User: The target is Streptomyces chorismate mutase: MSPAPGPAAVRAVRGGITVAEDSPRQIADATRTLVGELLVRNGLERDAVISLIFTCSPDLTSDTPALALREDGWEVPALCAADTAWSGAPARTVRVLAHVTSCGPLAPVYLGDCAPTRPVQSPA

The starting nanobody, numbered sequentially, is: EVQLVESGGGLVQPGRSLTLSCAASGFISSDYNVGWYRQAPGKQRELVAAILVLKIYYADSVKGRFTISRDNAKNSIYLQMNSLRPEDTALYYCAAFDGYTFERYWGQGTQVTVSS

The predicted pose of the binder on its target:
């Protein structure tokens, strides 16, 4: 039995994508792929997106995800920050936190081996 | 300016099959994400299946029973629905997303009713 829709509210959804290489084209293509899948998976109109906060892992230095969206004509408020550099962090990763107007729960989207996980401990 | 028109819905008994078709009037390049959504009365619209850049997505409730496909030469999108259940009863919508602007286009929907 499907749930009834909840009231529209500001909600957040996360995602990430592994980028094939540190180049402006690959970063832009990966960004479009990630954002497109986030919208499709969650049934969102682009006008429902309030803001996008991207992070890039330290090995992605050639361009910024937010610029690619602006150049394609979507003037959503967006920025890009540096990701935390730690021993478990996946390489060549663009992450996003999207704030949207939505009536229901949202599903995160991870493309490639970039989902946030803790390292696996070996048994004794 | 893309317009989408769904067809192939109807009343069927549980366990039967239907094929939904979606004809586009207007250009849909391979860069578009395309999908089928469904909405039962009083419920949220949900994604059923999509052809995305990196993968084909299916909702858990339809995996193994439904198959999405597209024919770019015919500018058409299909949903093969096998082993239909009463829970699949809904208005089914075809959708296309521009891969660069993210503008979304909807069809008007086709009704699928699965009842004994």
């Amino acid at each position: 039995m499907s749930p009834a829709p909840g009231p529209a509210a500001v909600r957040a959804v996360r995602g990430g994508i592994t980028v094939a290489e540190d180049s402006p084209r690959q970063i832009a293509d990966a960004t479009r792929t990630l954002v497109g899948e986030l919208l499709v998976r969650n049934g969102l109109e682009r006008d429902a997106v309030i803001s996008l906060i991207f992070t890039c892992s330290p090995d992605l230095t050639s361009d910024t995800p937010a610029l690619a969206l602006r150049e394609d004509g979507w003037e959503v408020p967006a920025l890009c920050a540096a990701d935390t550099a730690w021993s478990g962090a996946p390489a060549r990763t663009v992450r996003v936190l999207a704030h949207v107007t939505s009536c229901g729960p949202l599903a995160p989207v991870y493309l490639g081996d970039c989902a946030p996980t803790r390292p696996v401990q070996s048994p004794a | 300016e893309v317009q989408l028109v769904e067809s192939g819905g109807g009343l069927v008994q549980p366990g039967r099959s239907l094929t939904l078709s979606c004809a586009a009037s207007g250009f849909i390049s391979s860069d578009y994400n395309v999908g089928w959504y469904r909405q039962a009365p009083g419920k949220q619209r949900e994604l059923v299946a999509a052809i995305l850049v990196l993968k084909i997505y299916y909702a858990d409730s339809v995996k193994g029973r439904f198959t999405i496909s597209r024919d770019n030469a015919k500018n058409s999108i299909y949903l093969q629905m096998n082993s239909l259940r009463p829970e699949d009863t809904a208005l089914y919508y075809c959708a296309a997303f521009d891969g660069y602007t993210f503008e979304r286009y909807w069809g008007q929907g086709t009704q699928v009713t699965v009842s004994s």

Model: All structures and effects here are predictions, and real binding may differ.

User: What about binder substitutions F to R at position 97, G to D at 99 and Y to T at 100?

Model: F97 contacts target V40, G99 grazes target R32, and Y100 meets target R32 and D72. The mutant is computed to be strongly unfavorable. It has no reliable placement, perhaps from losing two aromatic rings.

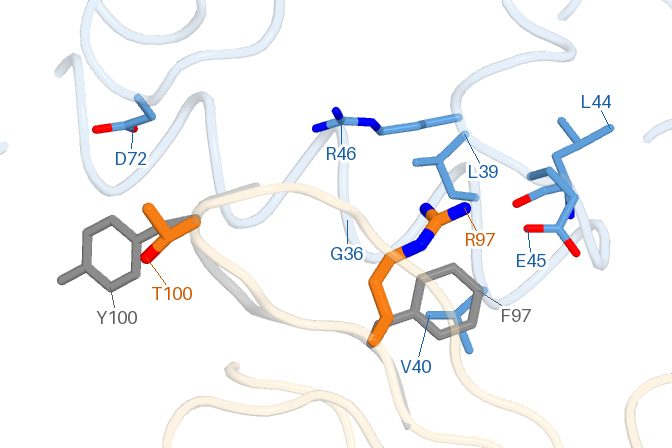
Substitutions 97 F to R and 100 Y to T are overlaid on the earlier pose near target V40 and D72 (old gray, new orange, target blue). The close-ups each come from a single predicted structure, whose polar contacts are dashed; some don't hold up in repeat predictions, and the text doesn't count them.

User: And K to L at position 55, Y to F at 57 and F to L at 102?

Model: K55 pairs with target E37, Y57 hydrogen-bonds to target R41, and F102 fills a target pocket including L39, L69 and W74. These are computed to be very unfavorable. Docking becomes uncertain, possibly because two polar links go.

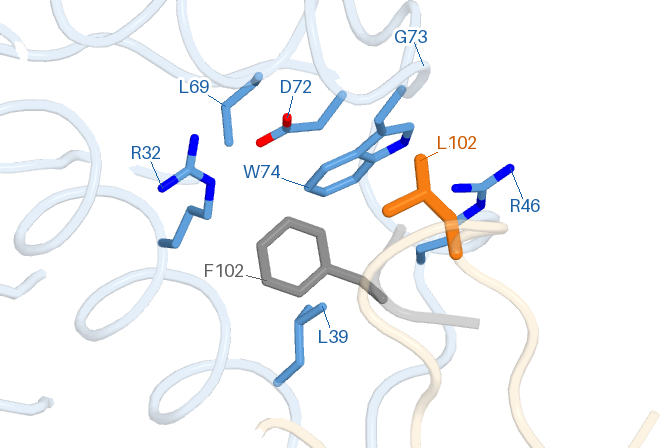
F to L at 102 is overlaid near target L69 and W74.

User: L to H at position 52, G to Q at 99 and F to D at 102?

Model: L52 rests on target E37 and V40, G99 skims target R32, and F102 occupies the pocket. Changing them is computed to be highly unfavorable, with no dependable pose. Burying a charge may be costly.

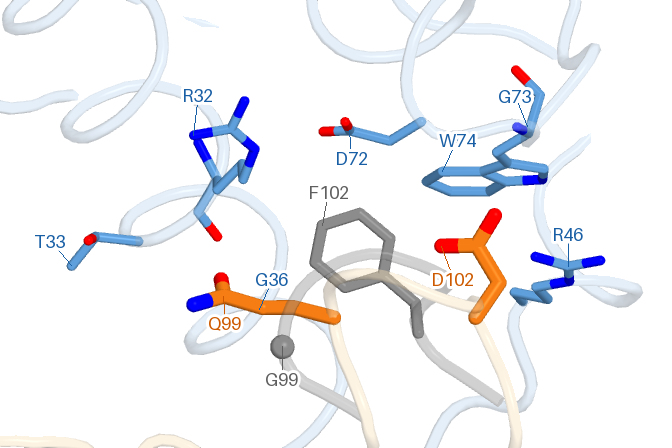
Binder substitutions D102 and Q99 are overlaid near target R32 and W74.

User: F to M at position 97, T to Y at 101 and R to N at 104?

Model: F97 touches target V40, T101's backbone bonds to target R46, and R104 pairs with target E45. The set is computed to be sharply unfavorable. No clear pose emerges, perhaps reflecting lost packing.

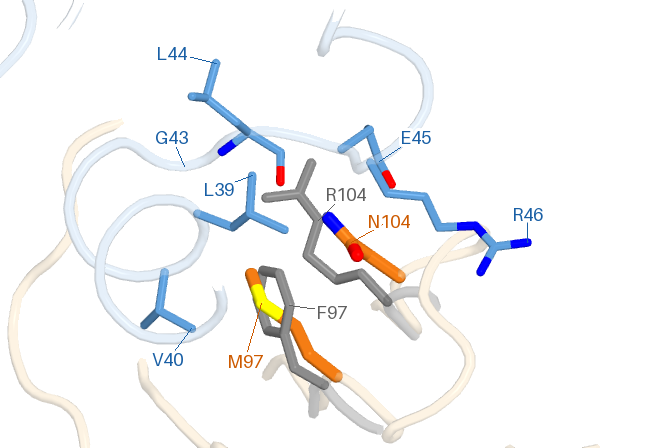
New binder residues N104 and M97 are superimposed near target V40 and E45.

User: How about L to R at position 52, F to T at 102 and E to Q at 103?

Model: The originals meet the target's E37 and V40, its pocket and its R46, respectively. Replacing them is computed to be strongly unfavorable, leaving the interface unresolved. Threonine may be too short for the pocket.

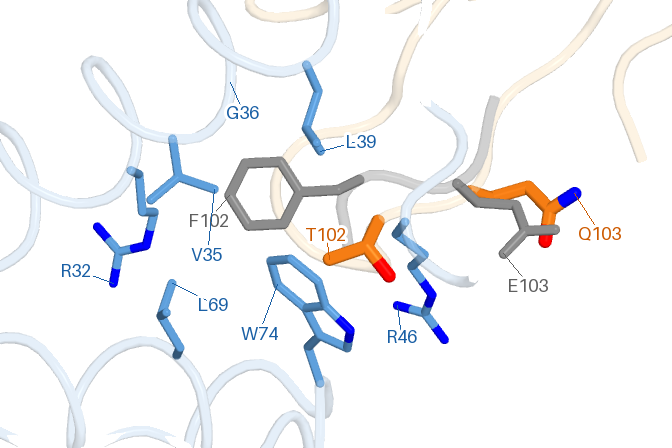
Binder substitutions T102 and Q103 are overlaid near target R46 and W74.

User: N to V at position 33, L to W at 54, K to L at 55 and R to Y at 104?

Model: In order, these touch target V40, T33 and L111, E37, and E45. This mutant is computed to be very unfavorable. Its placement is uncertain; tryptophan's bulk or the lost salt bridges could contribute.

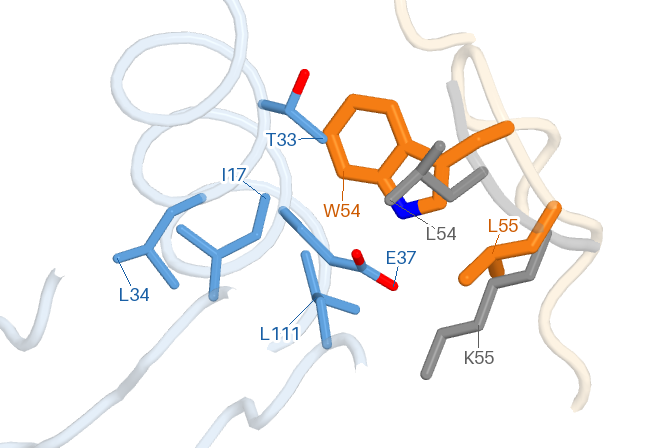
New binder residues W54 and L55 are superimposed near target T33 and E37.

User: A to G at position 50, F to G at 97 and F to M at 102?

Model: A50 brushes target V40, F97 presses against it, and F102 fills the pocket. The combination is computed to be highly unfavorable, without a trustworthy pose. The glycines probably leave target V40 poorly covered.

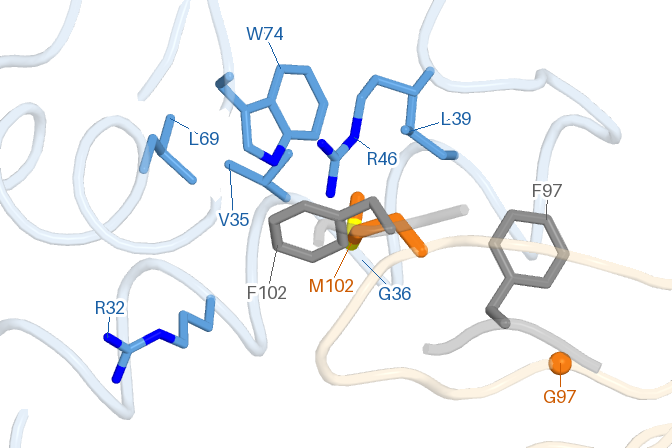
Binder substitutions M102 and G97 appear with target L39 and W74.

User: V to Q at position 53, Y to V at 57, F to A at 102 and R to N at 104?

Model: Their respective target partners are T33, R41, the pocket and E45. Together they are computed to be strongly unfavorable. Docking is unreliable, plausibly because three large side chains shrink.

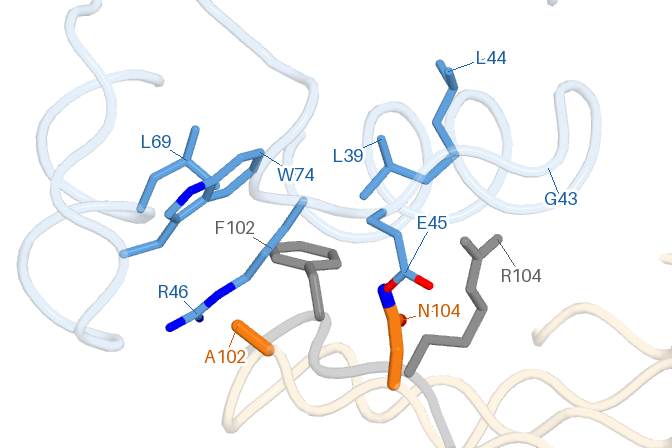
Binder substitutions A102 and N104 are overlaid near target E45 and W74.

User: L to K at position 52, Y to Q at 57, F to L at 97 and Y to D at 100?

Model: L52 and F97 contact target V40, Y57 target R41, and Y100 target R32 and D72. The result is computed to be very unfavorable, with no settled pose. Aspartate might repel target D72.

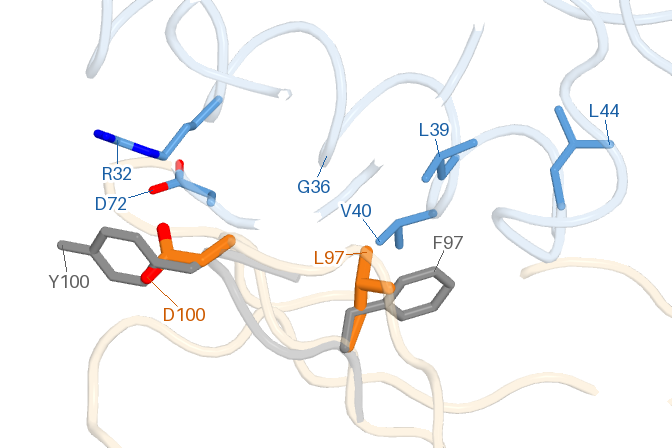
New binder residues L97 and D100 are superimposed near target V40 and D72.

User: What of L to Y at position 52, F to Y at 97 and Y to V at 100?

Model: The first two touch target V40, the third target R32 and D72. This trio is computed to be sharply unfavorable. Its contacts are unresolved, though the tyrosines might crowd target V40.

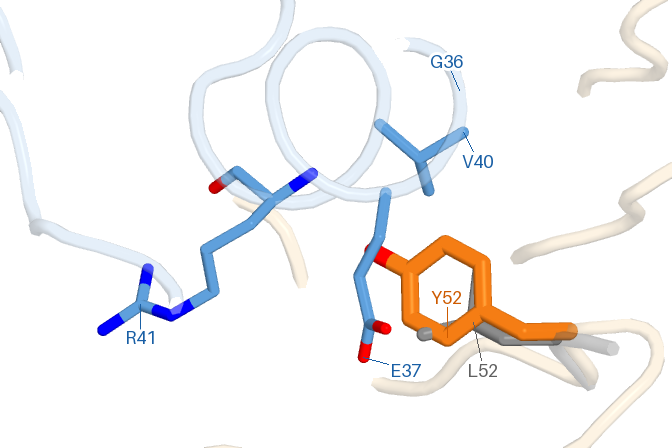
L to Y at 52 is overlaid near target E37 and V40.

User: G to E at position 99, Y to W at 100 and R to N at 104?

Model: G99 and Y100 lie by target R32, while R104 pairs with target E45. Swapping them is computed to be highly unfavorable. Without a credible pose, the cause is unclear.

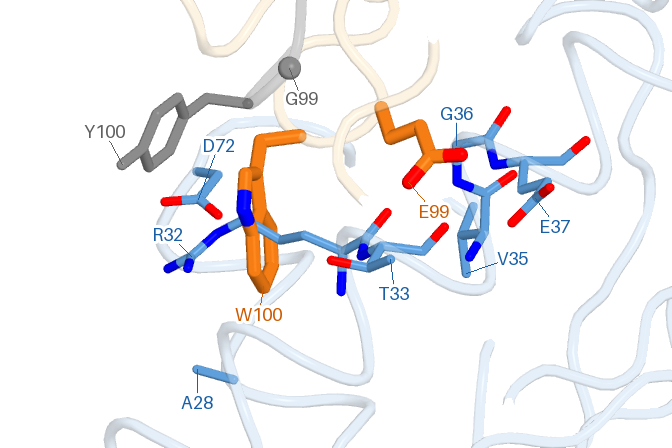
Binder substitutions W100 and E99 are overlaid near target R32 and D72.

User: N to I at position 33, Y to N at 57, T to S at 101 and F to L at 102?

Model: These meet the target's V40, R41, R46 and pocket, respectively. The mutant is computed to be strongly unfavorable and cannot be placed reliably. Asparagine may not reach target R41.

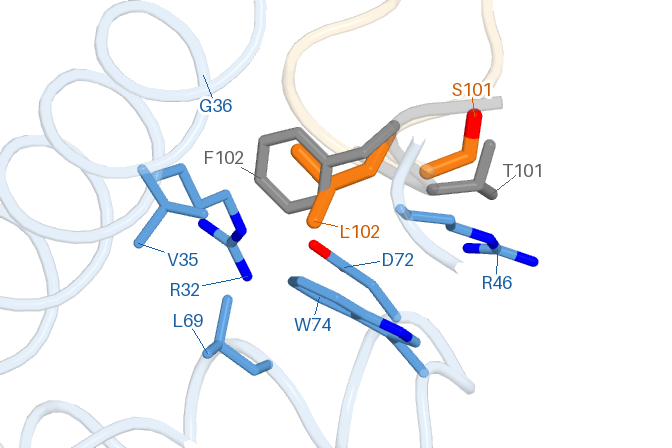
Binder substitutions L102 and S101 appear with target R46 and W74.

User: F to M at position 97, Y to E at 100 and F to N at 102?

Model: The rings cover the target's V40, R32 and D72, and pocket. Removing all three is computed to be very unfavorable. The pose is uncertain, probably through lost packing.

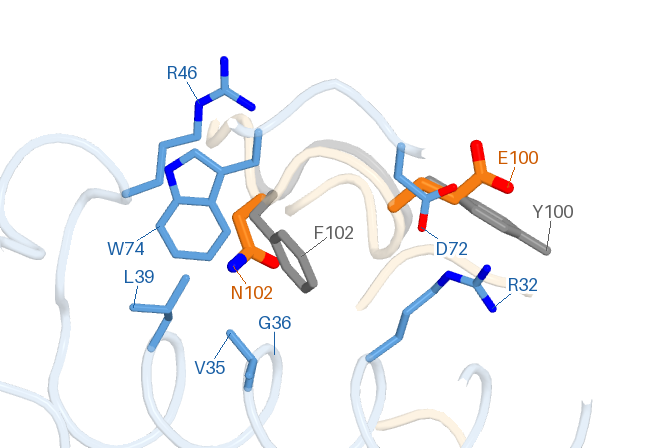
New binder residues N102 and E100 are superimposed near target D72 and W74.

User: L to G at position 52, K to E at 55, D to P at 98 and R to F at 104?

Model: L52 and K55 meet target E37, D98 lacks a steady partner, and R104 pairs with target E45. The set is computed to be highly unfavorable, with no clear docking. Glutamate may repel target E37, and proline may distort CDR3.

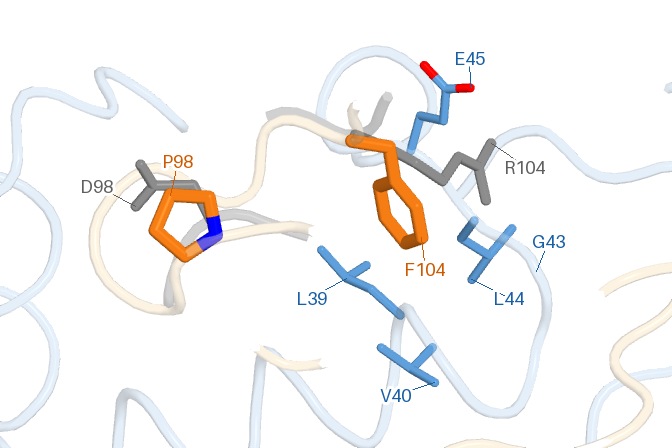
Binder substitutions F104 and P98 appear with target L44 and E45.

User: F to L at position 102, E to R at 103 and R to F at 104?

Model: F102 fills the pocket, while E103 and R104 form salt bridges with target R46 and E45. This mutant is computed to be favorable and becomes the working design, replacing the starting sequence. L102 keeps target L69 and W74, and F104 spreads over target L39, V40 and G43 to E45. That packing may outweigh R103 sitting against like-charged target R46 and binder K55 losing its salt bridge. Both L102 and F104 also occur in unfavorable mutants, so context seems to matter.

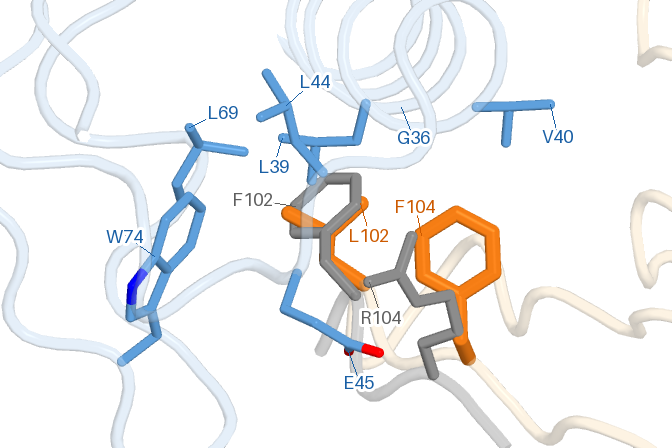
Binder substitutions L102 and F104 appear with target V40, L44 and W74.

User: V to A at position 53, Y to N at 100, T to H at 101 and L to I at 102?

Model: V53 grazes target E37, the backbones of Y100 and T101 bond to target R32 and R46, and L102 touches target L69 and W74. The change is computed to be unfavorable. A53 gains a backbone bond to target E37, but N100 loses its bond and I102 trades target L69 for R46. Lost framework contacts with target S2 and P3 may add to the cost.

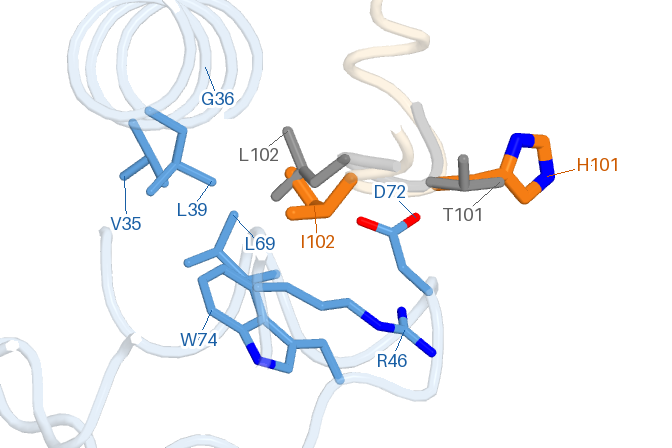
New binder residues I102 and H101 are drawn with target R46 and W74.

User: N to I at position 33, G to L at 99, Y to R at 100 and L to Q at 102?

Model: N33 brushes target V40, G99 grazes target R32, Y100's backbone bonds to that arginine, and L102 sits in the pocket. The combination is computed to be favorable and becomes the working design. I33 packs against target V40, while L99 and R100 make only glancing contact. Q102 keeps the pocket packing and hydrogen-bonds to the backbone of target R32 and G36, and R103 gains a salt bridge to target D72. Glutamine plausibly suits this partly polar pocket, though no substitution is isolated.

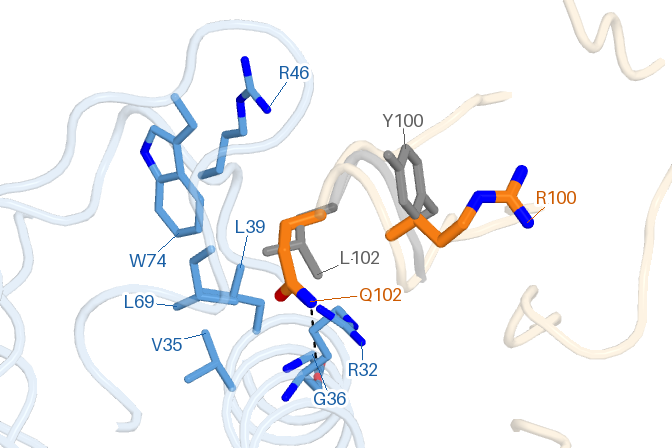
Binder substitutions Q102 and R100 appear with target R32, G36 and W74.

User: I to F at position 33, L to I at 99 and Q to D at 102?

Model: I33 contacts target V40, L99 skims target R32, T33 and G36, and Q102 bonds to the pocket's backbone. Replacing them is computed to be strongly unfavorable. F33 and I99 add packing, and D102 bonds to target R46 and W74, but glutamine's backbone bonds vanish. Burying a carboxylate may cost more than its salt bridge returns.

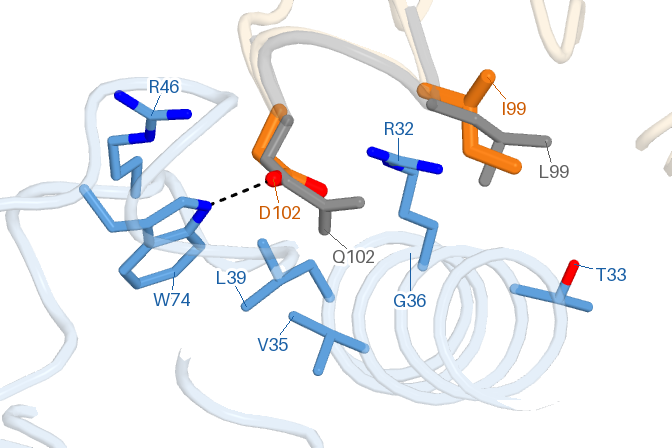
New binder residues D102 and I99 are drawn with target R32 and R46.

User: S to D at position 29, V to P at 53 and T to S at 101?

Model: S29 has no steady partner, V53 meets target T33 and E37, and T101 meets target R46 and D72. The effect is computed to be about neutral, so the working design stays. D29 remains free, P53 rests on target E37, and S101 keeps the backbone bond to target R46. Contacts with target D72 are lost, suggesting they are dispensable.

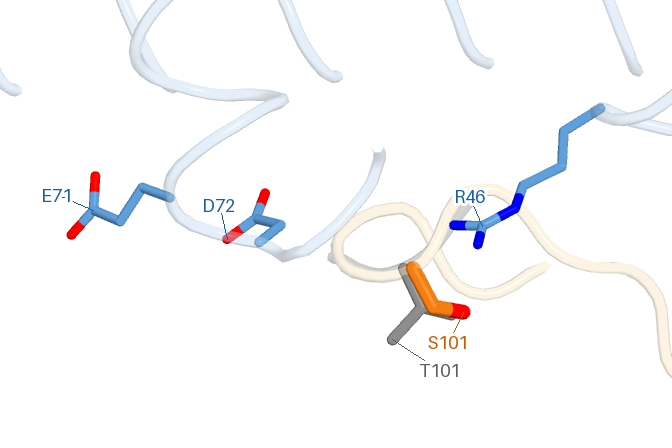
T to S at 101 appears with target R46 and D72.

User: Which design is best overall, and what does this target want?

Model: The best carries I33, L99, R100, Q102, R103 and F104, and is computed to be far more favorable than the start: EVQLVESGGGLVQPGRSLTLSCAASGFISSDYIVGWYRQAPGKQRELVAAILVLKIYYADSVKGRFTISRDNAKNSIYLQMNSLRPEDTALYYCAAFDLRTQRFYWGQGTQVTVSS

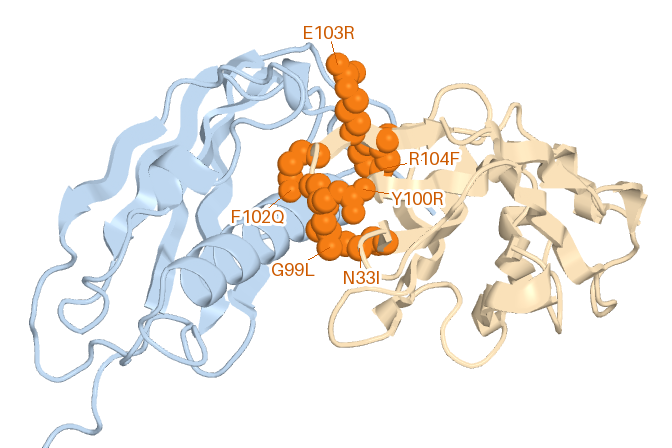
The whole complex shows the target pale blue, the binder pale orange and substituted side chains as orange spheres.

The predictions favor hydrophobic binder residues around target V40: I33, F97 and F104. At binder position 102, they favor an uncharged side chain reaching target L69 and W74, with glutamine adding bonds to the target's backbone. The confidently modelled interface also keeps hydrogen bonds from binder Y37, Y57, T101 and W106 to target V40, R41, R46 and E45, respectively. Mutants that replace binder F97 or Y57, or put aspartate or a small residue at 102, are consistently disfavored. Because substitutions always come in groups, these preferences remain inferences.